Substitutions in a nanobody against a family 16 glycoside hydrolase

The target is a glycoside hydrolase family 16 protein from Micrococcaceae, and the sequence shown may be one domain of it. The binder is a nanobody, and both chains are numbered sequentially from their first residue.

Target sequence: MNTDSGPAGDFTWEGYNWLKRSWTGGPHYNGSFDPANVSEPDANGRVSLALTNPSGNAPVAAEFQSTRRGFGYGTYSAGVERNLQTLQKEVVWGCMFTYDPDAAPGHNEIDVCEASAWGGSRPVRQGHGYWFDATKPAGIGSTVVNFDVTPDPVLTHRLVWEPGRLTYETFAGEGYSGTLLKRTVLEGATVPVPAREAVHFNLWVTGGGGGYPNQVRPEQVTLRDFSFTPRTTEPMLPAPTTRVR

Starting nanobody: DVQLVESGGGLVQPGGSLRLSCAASGRPVSTLSNGWFRQAPGKEREFVVAILFFGAIQDAVSLEGRFTISRDNAKNTVYLQINSLRPEDTAVYYCASQRPTHHGGGVTEKNVDYWGQGTLVTVSS

The two are predicted to dock like this:
């Protein structure tokens, strides 16, 4: 079956086209994003994101995103290679998220596996969650379930996005046969309805309090794979029982 | 319009503990990132600890985990638990709140939207 891979981008991975982010920073992130910090697939089909700090005082982060927009309801999966307990506390492993910055009035962002200590002294925690536009009061709302990371060097994350429901699973090891570390089910009216979301992966430095964000040392996280399976939404309809006269 | 009122300050002995409260009105604390700052006499105001609207906790490394933030959504109140108090913890403590934005940044003095008036904590020497 044909899969929409999106328009041509900087590289191809897992049957999709991807763009590497180039961005000089802003008041809310610490540092910049450079395409050089996204590796293209190696011989085993793995993509790495690097955080570097050549000056010692201005970190350089990594992000890439699909050129395809509007994946929609379905199952998203990513394999990750990194013992996340060893992330520097200022570093954010954005992992996999869906994002549409052009959605009006708001931003629907589903974060499948974001992990960080957010500059704090507590151990790194991983989150299953999403952000949404709130109207009372106006602004951004969120629902996130945080859990402690394990020292596993490989994790597999799966998100099932359905109308009104998100199901997240994080497994130790490759694929879904390892230990289920966390399952989270989030339901309700604020669950995003798909629009023109791209799939993103990033590794960056928090711009908030705590720690020494300008002096972070180099970091790397490796993505082993990615897949998307669209939701089949058409029910088996009963045969028509009447004829119009 | 958010208002923040701190309470619970006072004189304490070294090694003691103290819990500060920050009663909020105008907006649920669950929709805000909430934090505490402090200002010792003759010094700049400094970050102590924050709880972000999505649950992550940021704390100043220099304070060695002695400061714990929590919130009670039913009472619309944010708390600061200070343990193992030292004379250098003597300061005016300010409750702070930030409206969430699209970026993943945390609470800094520059991005606080709402401040309380402060409550004085004095640790005897």
């Amino acid at each position: 079956m044909n899969t929409d891979s999106g328009p041509a981008g900087d590289f191809t991975w897992e049957g999709y086209n991807w763009l590497k982010r180039s961005w000089t920073g802003g008041p809310h992130y610490n540092g910049s994003f450079d395409p050089a910090n996204v590796s293209e697939p190696d011989a085993n089909g793995r993509v790495s994101l690097a955080l570097t700090n050549p000056s010692g005082n201005a970190p350089v982060a990594a992000e890439f995103q699909s050129t395809r927009r509007g994946f929609g309801y379905g199952t998203y999966s990513a394999g990750v290679e990194r013992n996340l307990q060893t992330l520097q506390k200022e570093v954010v492993w954005g992992c996999m998220f869906t994002y549409d910055p052009d959605a009006a009035p708001g931003h629907n962002e589903i974060d499948v596996c974001e992990a960080s200590a957010w500059g704090g002294s507590r151990p790194v925690r991983q989150g299953h969650g999403y952000w949404f536009d709130a109207t009372k009061p106006a602004g951004i709302g969120s629902t996130v379930v945080n859990f402690d990371v394990t020292p596993d060097p490989v994790l597999t994350h799966r998100l099932v996005w359905e109308p009104g429901r998100l199901t997240y699973e994080t497994f130790a090891g490759e694929g879904y046969s390892g230990t289920l570390l966390k399952r989270t089910v989030l339901e309700g009216a604020t669950v995003p309805v798909p629009a023109r979301e791209a799939v993103h992966f990033n590794l960056w430095v928090t711009g908030g309090g705590g720690g020494y964000p300008n002096q972070v040392r180099p970091e790397q996280v490796t993505l082993r794979d990615f897949s998307f399976t669209p939701r089949t939404t058409e029910p088996m309809l009963p045969a028509p029982t009447t004829r119009v006269r | 319009d958010v208002q923040l009122v701190e309470s619970g300050g006072g004189l304490v002995q070294p090694g003691g503990s103290l819990r500060l409260s920050c009663a909020a009105s105008g907006r649920p604390v669950s929709t805000l990132s909430n934090g505490w700052f402090r200002q010792a006499p003759g010094k700049e105001r400094e970050f102590v600890v924050a709880i972000l609207f999505f649950g992550a906790i940021q704390d100043a490394v220099s304070l060695e985990g002695r400061f714990t933030i929590s919130r009670d959504n039913a009472k619309n109140t944010v708390y600061l638990q200070i343990n193992s108090l030292r004379p250098e913890d003597t300061a005016v403590y300010y409750c702070a709140s930030q409206r969430p934005t699209h970026h993943g940044g945390g609470v800094t003095e520059k991005n606080v939207d709402y401040w309380g008036q402060g409550t004085l904590v004095t640790v005897s020497s």

The structures and the outcomes below are all computed, not measured: each effect comes from comparing the interface scores that a structure prediction model gives to two designs, so whether any of them really binds is unknown.

The first step makes the substitution D59Y in CDR2 of the nanobody. In the starting design, the binder's D59 hydrogen-bonds to the target's S121, through both that residue's side chain and its backbone, and sits against it. Replacing this small acid with a large aromatic residue is predicted to be strongly harmful, so the starting design remains the incumbent. The model no longer settles on a reliable placement for the nanobody, which leaves no new contacts to interpret. A likely reason is that tyrosine is bulkier than aspartate and lacks its negative charge.

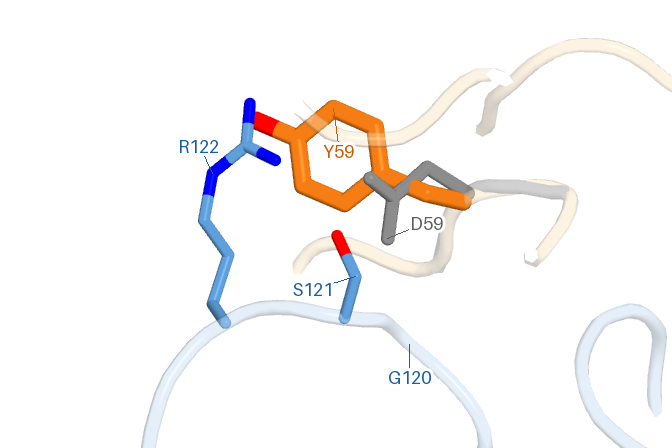
D59Y in close-up, with the old side chain gray, the new one orange and the target's G120, S121 and R122 blue. Each close-up shows one of several predicted models, with close polar atoms joined by dashes; some don't hold up in repeat predictions, and the text doesn't count them.

The next step turns to CDR3 with H103Y. The binder's H103 rests against the target's H28. Tyrosine here is predicted to be harmless, neither better nor worse in any clear way, and the incumbent stays. Y103 leaves H28 and only brushes the target's W204. Since one modest aromatic contact is traded for another, still lighter one, this position probably contributes little in this pose.

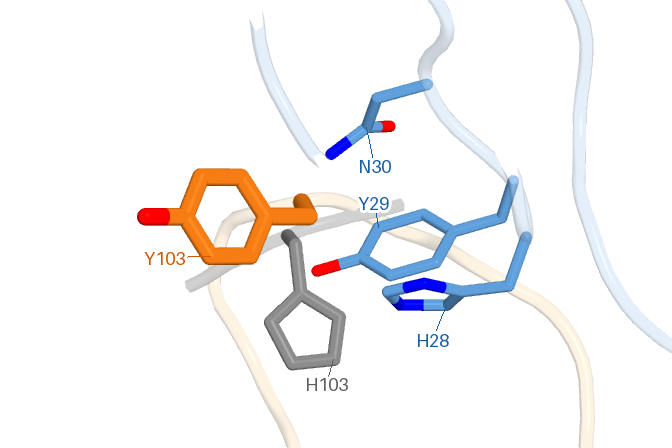
H103Y in close-up, with the target's H28, Y29 and N30.

Two substitutions come together in the following step, Q58T/H102F. In CDR2, the binder's Q58 hydrogen-bonds through its side chain to the backbone of the target's W118 and lies against that residue. In CDR3, the binder's H102 touches the target's H107. The pair is predicted to be helpful, and the design carrying both becomes the incumbent. T58 keeps its contacts with W118 and adds side-chain hydrogen bonds to the backbone of the target's G120 and G210, while F102 moves to the target's Y99. Threonine carries both a hydroxyl and a small nonpolar methyl, which may suit a spot offering backbone polar groups beside a tryptophan. The two changes were made at once, so this step alone cannot divide the credit.

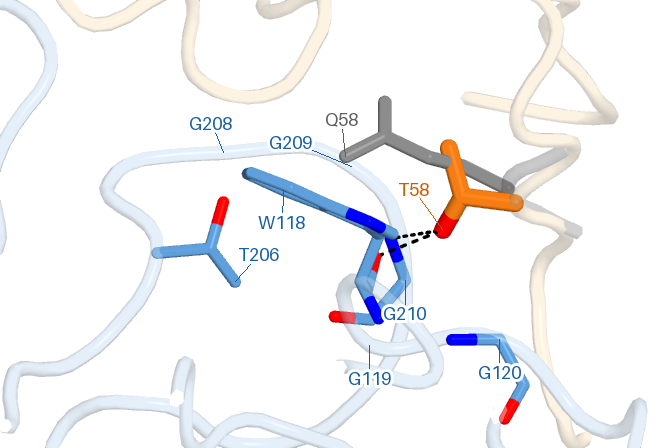
Q58T in close-up, with the target's W118, G119, G120, T206, G208, G209 and G210.

Another pair follows, P28I/F102V. The binder's P28, in CDR1, makes only slight contact with the target's P137, and its F102 sits against the target's Y99. The outcome is predicted to be neutral, and neither substitution is kept. I28 has no lasting contact with the target, while V102 shifts to the target's H107 and I140. Valine is smaller than phenylalanine but still nonpolar, so it may simply find other neighbors of similar worth.

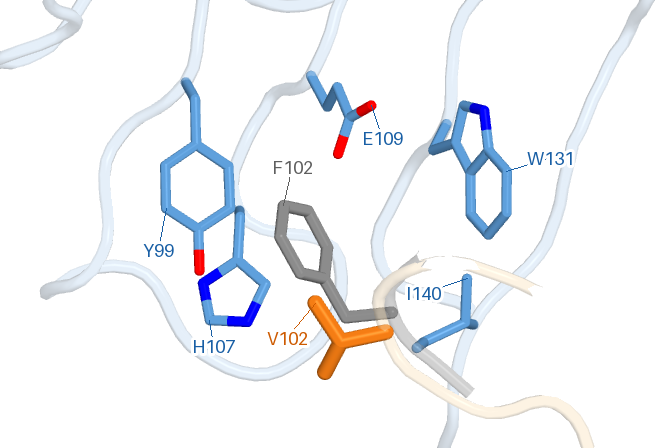
F102V in close-up, with the target's Y99, H107, E109, W131 and I140.

The step after that is F54Q/G104K. The binder's F54, in CDR2, lies against the target's W118 and V144, and its backbone hydrogen-bonds to N146. The binder's G104, in CDR3, lightly touches the target's W118, W131 and W204. Together the substitutions are predicted to be severely harmful, and the incumbent is unchanged. The predicted placement becomes unreliable, so no contacts can be read from it. Glutamine puts a polar group where a nonpolar ring had been, and lysine adds bulk and charge where there was no side chain; either could be to blame, and the pair does not say which.

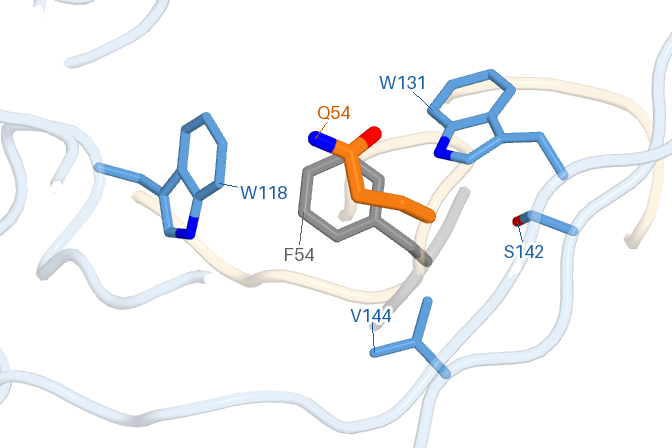
F54Q in close-up, with the target's W118, W131, S142 and V144.

V107L is a gentler change in CDR3. The binder's V107 meets the target through a hydrogen bond between its own backbone and that of G209. The swap is predicted to be harmless, with no gain to justify carrying it forward. L107 loses the listed hydrogen bond and only grazes the target's G208 and G209. Both side chains are nonpolar and similar in size, which fits the small effect, and the lost hydrogen bond does not appear to cost much.

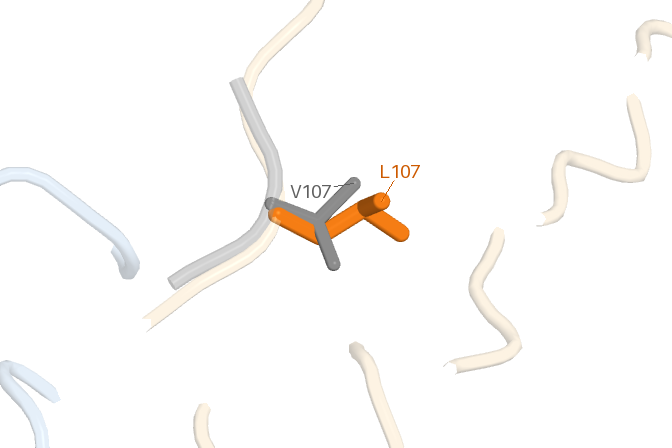
V107L in close-up, with no target residue near enough to be drawn.

Position 59 is now tested with a much closer relative of aspartate, D59N. In the incumbent, the binder's D59 hydrogen-bonds to the side chain and backbone of the target's S121 and forms a salt bridge with the target's R122. Asparagine has nearly the same size and can still hydrogen-bond, but it is neutral. Even so, it is predicted to be strongly harmful, and D59 stays. Once more the model finds no dependable placement. Because size and polarity are largely preserved, the missing negative charge, close to the positive R122, is the likeliest cause.

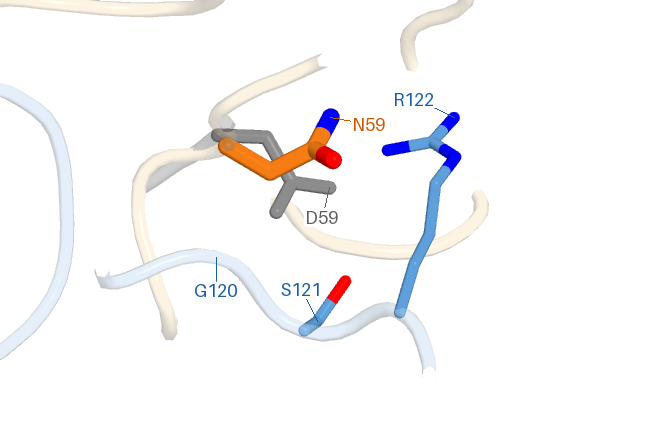
D59N in close-up, with the target's G120, S121 and R122.

F54Y then changes position 54 on its own. The binder's F54 still touches the target's W118 and V144, with its backbone bonded to N146. Adding a single hydroxyl to the ring is predicted to be strongly harmful, and the incumbent holds. Y54 sits against the target's W118 and W131 but loses V144 and the backbone hydrogen bond to N146. The whole pose shifts, and the binder's L52 and T108 let go of W118 and G208. The added polar group probably fits poorly in a nonpolar setting.

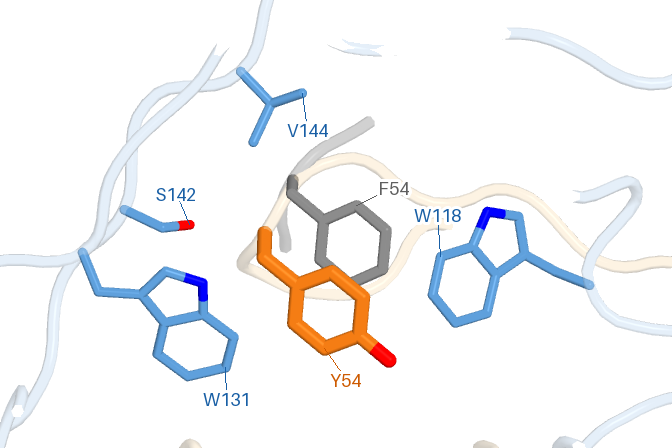
F54Y in close-up, with the target's W118, W131, S142 and V144.

The next step, T58Q, restores the original glutamine while leaving F102 in place. The binder's T58 hydrogen-bonds to the backbone of the target's W118, G120 and G210. Undoing it is predicted to be harmful, so threonine remains. Q58 keeps the hydrogen bond to W118 and touches G208 and G209, but the bonds to G120 and G210 disappear, as does the salt bridge between the binder's D59 and the target's R122. This isolates a benefit for threonine at 58, at least with F102 present. Glutamine's longer, more polar side chain seems a poorer match here.

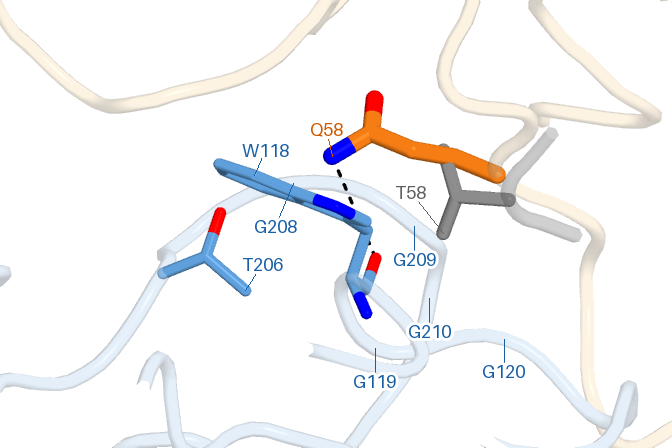
T58Q in close-up, with the target's W118, G119, G120, T206, G208, G209 and G210.

H103D puts an acid in CDR3, where the incumbent's H103 has only a faint contact with the target's W204. The prediction is neutral, and histidine is retained. D103 sits against the target's H28, and the binder's F53 and F102 both reach I140, while its R27 loses P137. These gains and losses may roughly cancel, and the histidine had little contact to lose.

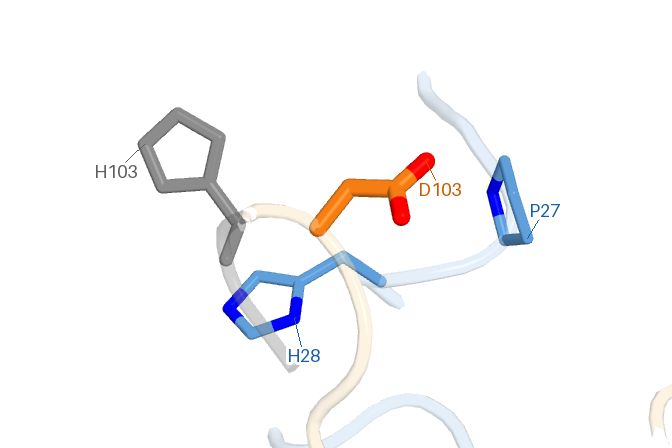
H103D in close-up, with the target's P27 and H28.

T58S trims threonine to serine, keeping the hydroxyl but removing the methyl. The T58 being replaced has the same three backbone hydrogen bonds as before, along with its contact with W118. The trim is predicted to be harmful, and the incumbent stands. S58 still bonds to the backbone of W118 and touches that residue, but it loses G120 and G210, and the salt bridge from the binder's D59 to R122 is missing again. A hydroxyl alone is evidently not enough in the model; the methyl probably helps too.

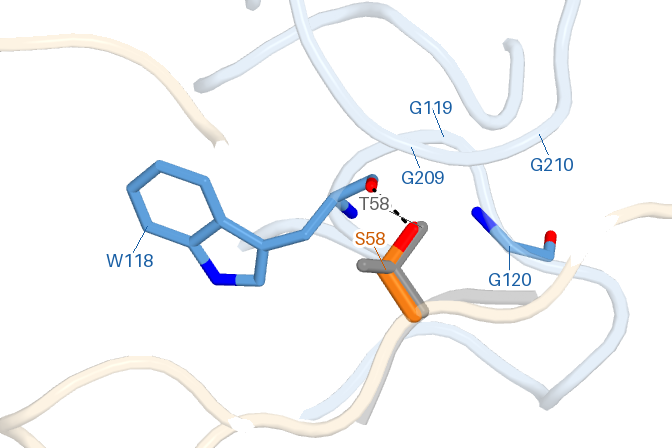
T58S in close-up, with the target's W118, G119, G120, G209 and G210.

Q98N shortens a CDR3 side chain that only skims the target's H28. It is predicted to be helpful, and N98 joins the incumbent. N98 itself has no lasting contact with the target, so the gain cannot be traced to a direct one. Instead its neighbors move: the binder's F102 reaches W204, and its H103 hydrogen-bonds to E114 and rests against W118. There are losses too, since L52 leaves W118 and T58 gives up its bond to G120. The shorter side chain may let the loop settle differently, though the contacts do not prove it.

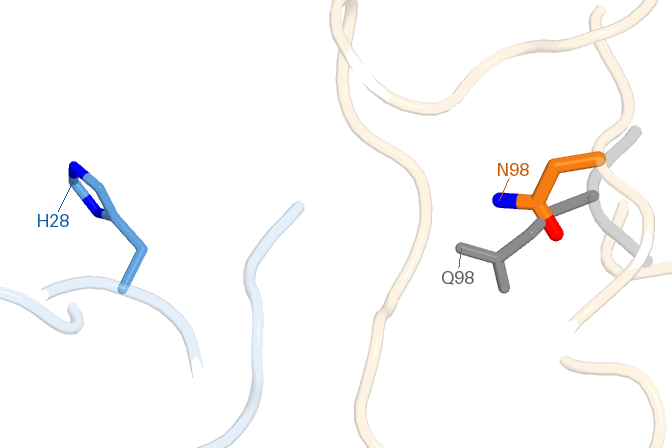
Q98N in close-up, with the target's H28.

I57V removes one carbon from a CDR2 side chain that lies against the target's R122. This is predicted to be harmless, and isoleucine is kept. V57 has only light contact with the target's A117, G120 and R122. The two side chains are alike in shape and nonpolar character, which probably explains why so little changes.

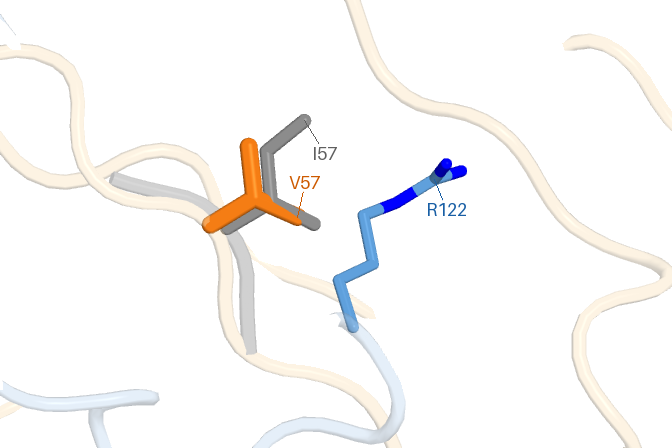
I57V in close-up, with the target's R122.

R27Y exchanges a positive charge in CDR1 for an aromatic ring. The binder's R27 sits against the target's P137. The exchange is predicted to be helpful, and Y27 is carried forward. Y27 keeps P137 and adds the neighboring K136. Elsewhere, the binder's F53 gains G141, its R99 gains P137, and the backbone of F54 bonds to N146. Taking a positive charge away from the positively charged K136 is a plausible reason for the gain.

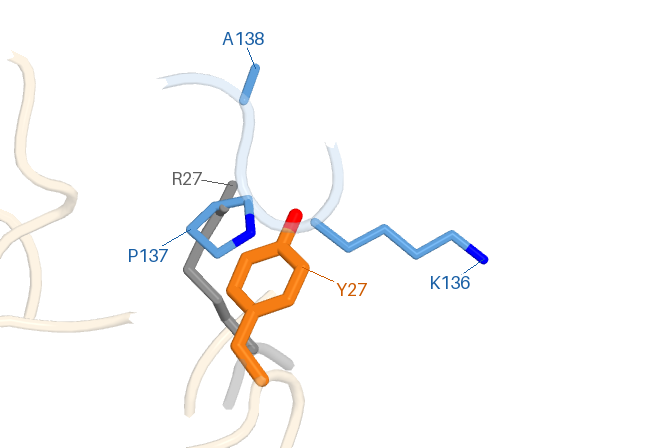
R27Y in close-up, with the target's K136, P137 and A138.

D59F/F102L follows. The binder's D59 hydrogen-bonds to the target's S121, and its F102 touches P27, H28 and W204. The pair is predicted to be strongly harmful, and both original residues stay. No trustworthy placement emerges. The result cannot be split from this step alone, but phenylalanine at 59 lacks the negative charge, just as tyrosine and asparagine did when each was tried singly there.

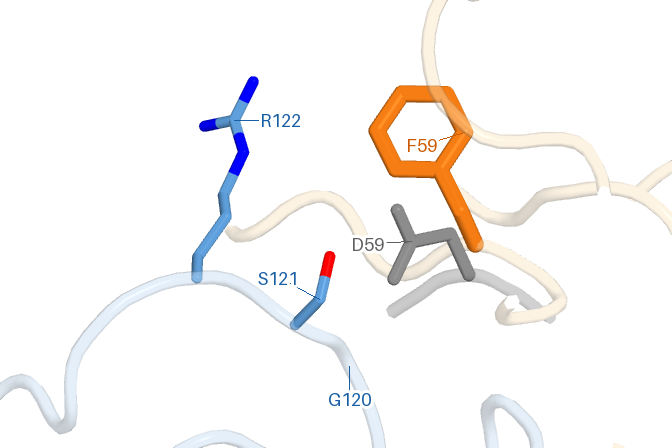
D59F in close-up, with the target's G120, S121 and R122.

F102H brings back the starting residue at 102, where the incumbent's F102 touches the target's P27, H28 and W204. It is predicted to be neutral, and phenylalanine remains. H102 keeps H28 and gains contact and a hydrogen bond with the target's Y29, but loses P27 and W204. The new polar contact may offset the lost nonpolar ones.

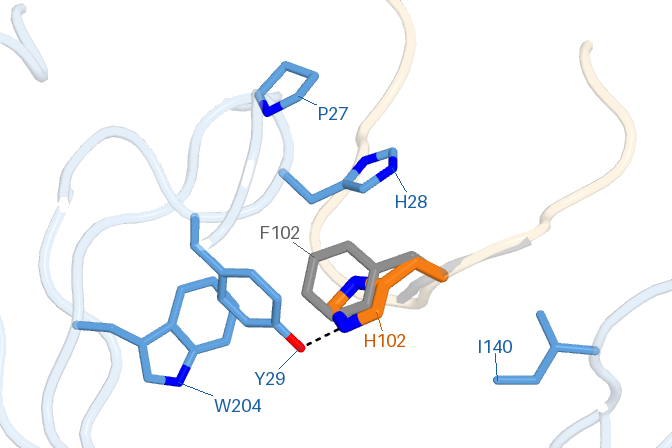
F102H in close-up, with the target's P27, H28, Y29, I140 and W204.

The overall best is therefore the incumbent after R27Y, which differs from the start by R27Y, Q58T, Q98N and H102F. It is predicted to be a large improvement on the starting design.

Final nanobody: DVQLVESGGGLVQPGGSLRLSCAASGYPVSTLSNGWFRQAPGKEREFVVAILFFGAITDAVSLEGRFTISRDNAKNTVYLQINSLRPEDTAVYYCASNRPTFHGGGVTEKNVDYWGQGTLVTVSS

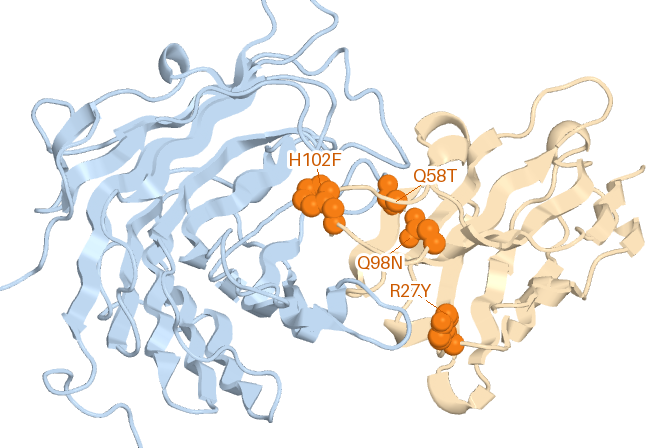
The whole final complex, with the target pale blue, the binder pale orange and the side chains that differ from the start as orange spheres.

What do the predictions favor against this target? Above all, a negative charge at binder position 59, facing the target's S121 and R122: every neutral replacement tried is strongly harmful, including the near-identical asparagine. Position 54 favors a purely nonpolar aromatic ring near W118, W131 and V144. Tyrosine fails there on its own; glutamine fails too, but only alongside G104K, so the case against a lysine at 104 stays open.

Position 58 favors threonine, whose hydroxyl and methyl together do better than serine or glutamine beside W118 and the nearby glycines. Position 27 favors tyrosine over arginine next to K136 and P137, and it seems wise to avoid placing positive charge there. Asparagine at 98 helps, apparently through the arrangement of the loop and not by touching the target.

Other positions are more forgiving. Isoleucine or valine serves at 57, and valine or leucine at 107. Position 102 accepts phenylalanine or histidine, so the benefit of the early Q58T/H102F pair cannot confidently be assigned to F102; valine was neutral there only in combination with P28I. Position 103 tolerated tyrosine and aspartate, but both were tested before H103 gained its predicted hydrogen bond to E114, so that freedom may no longer hold.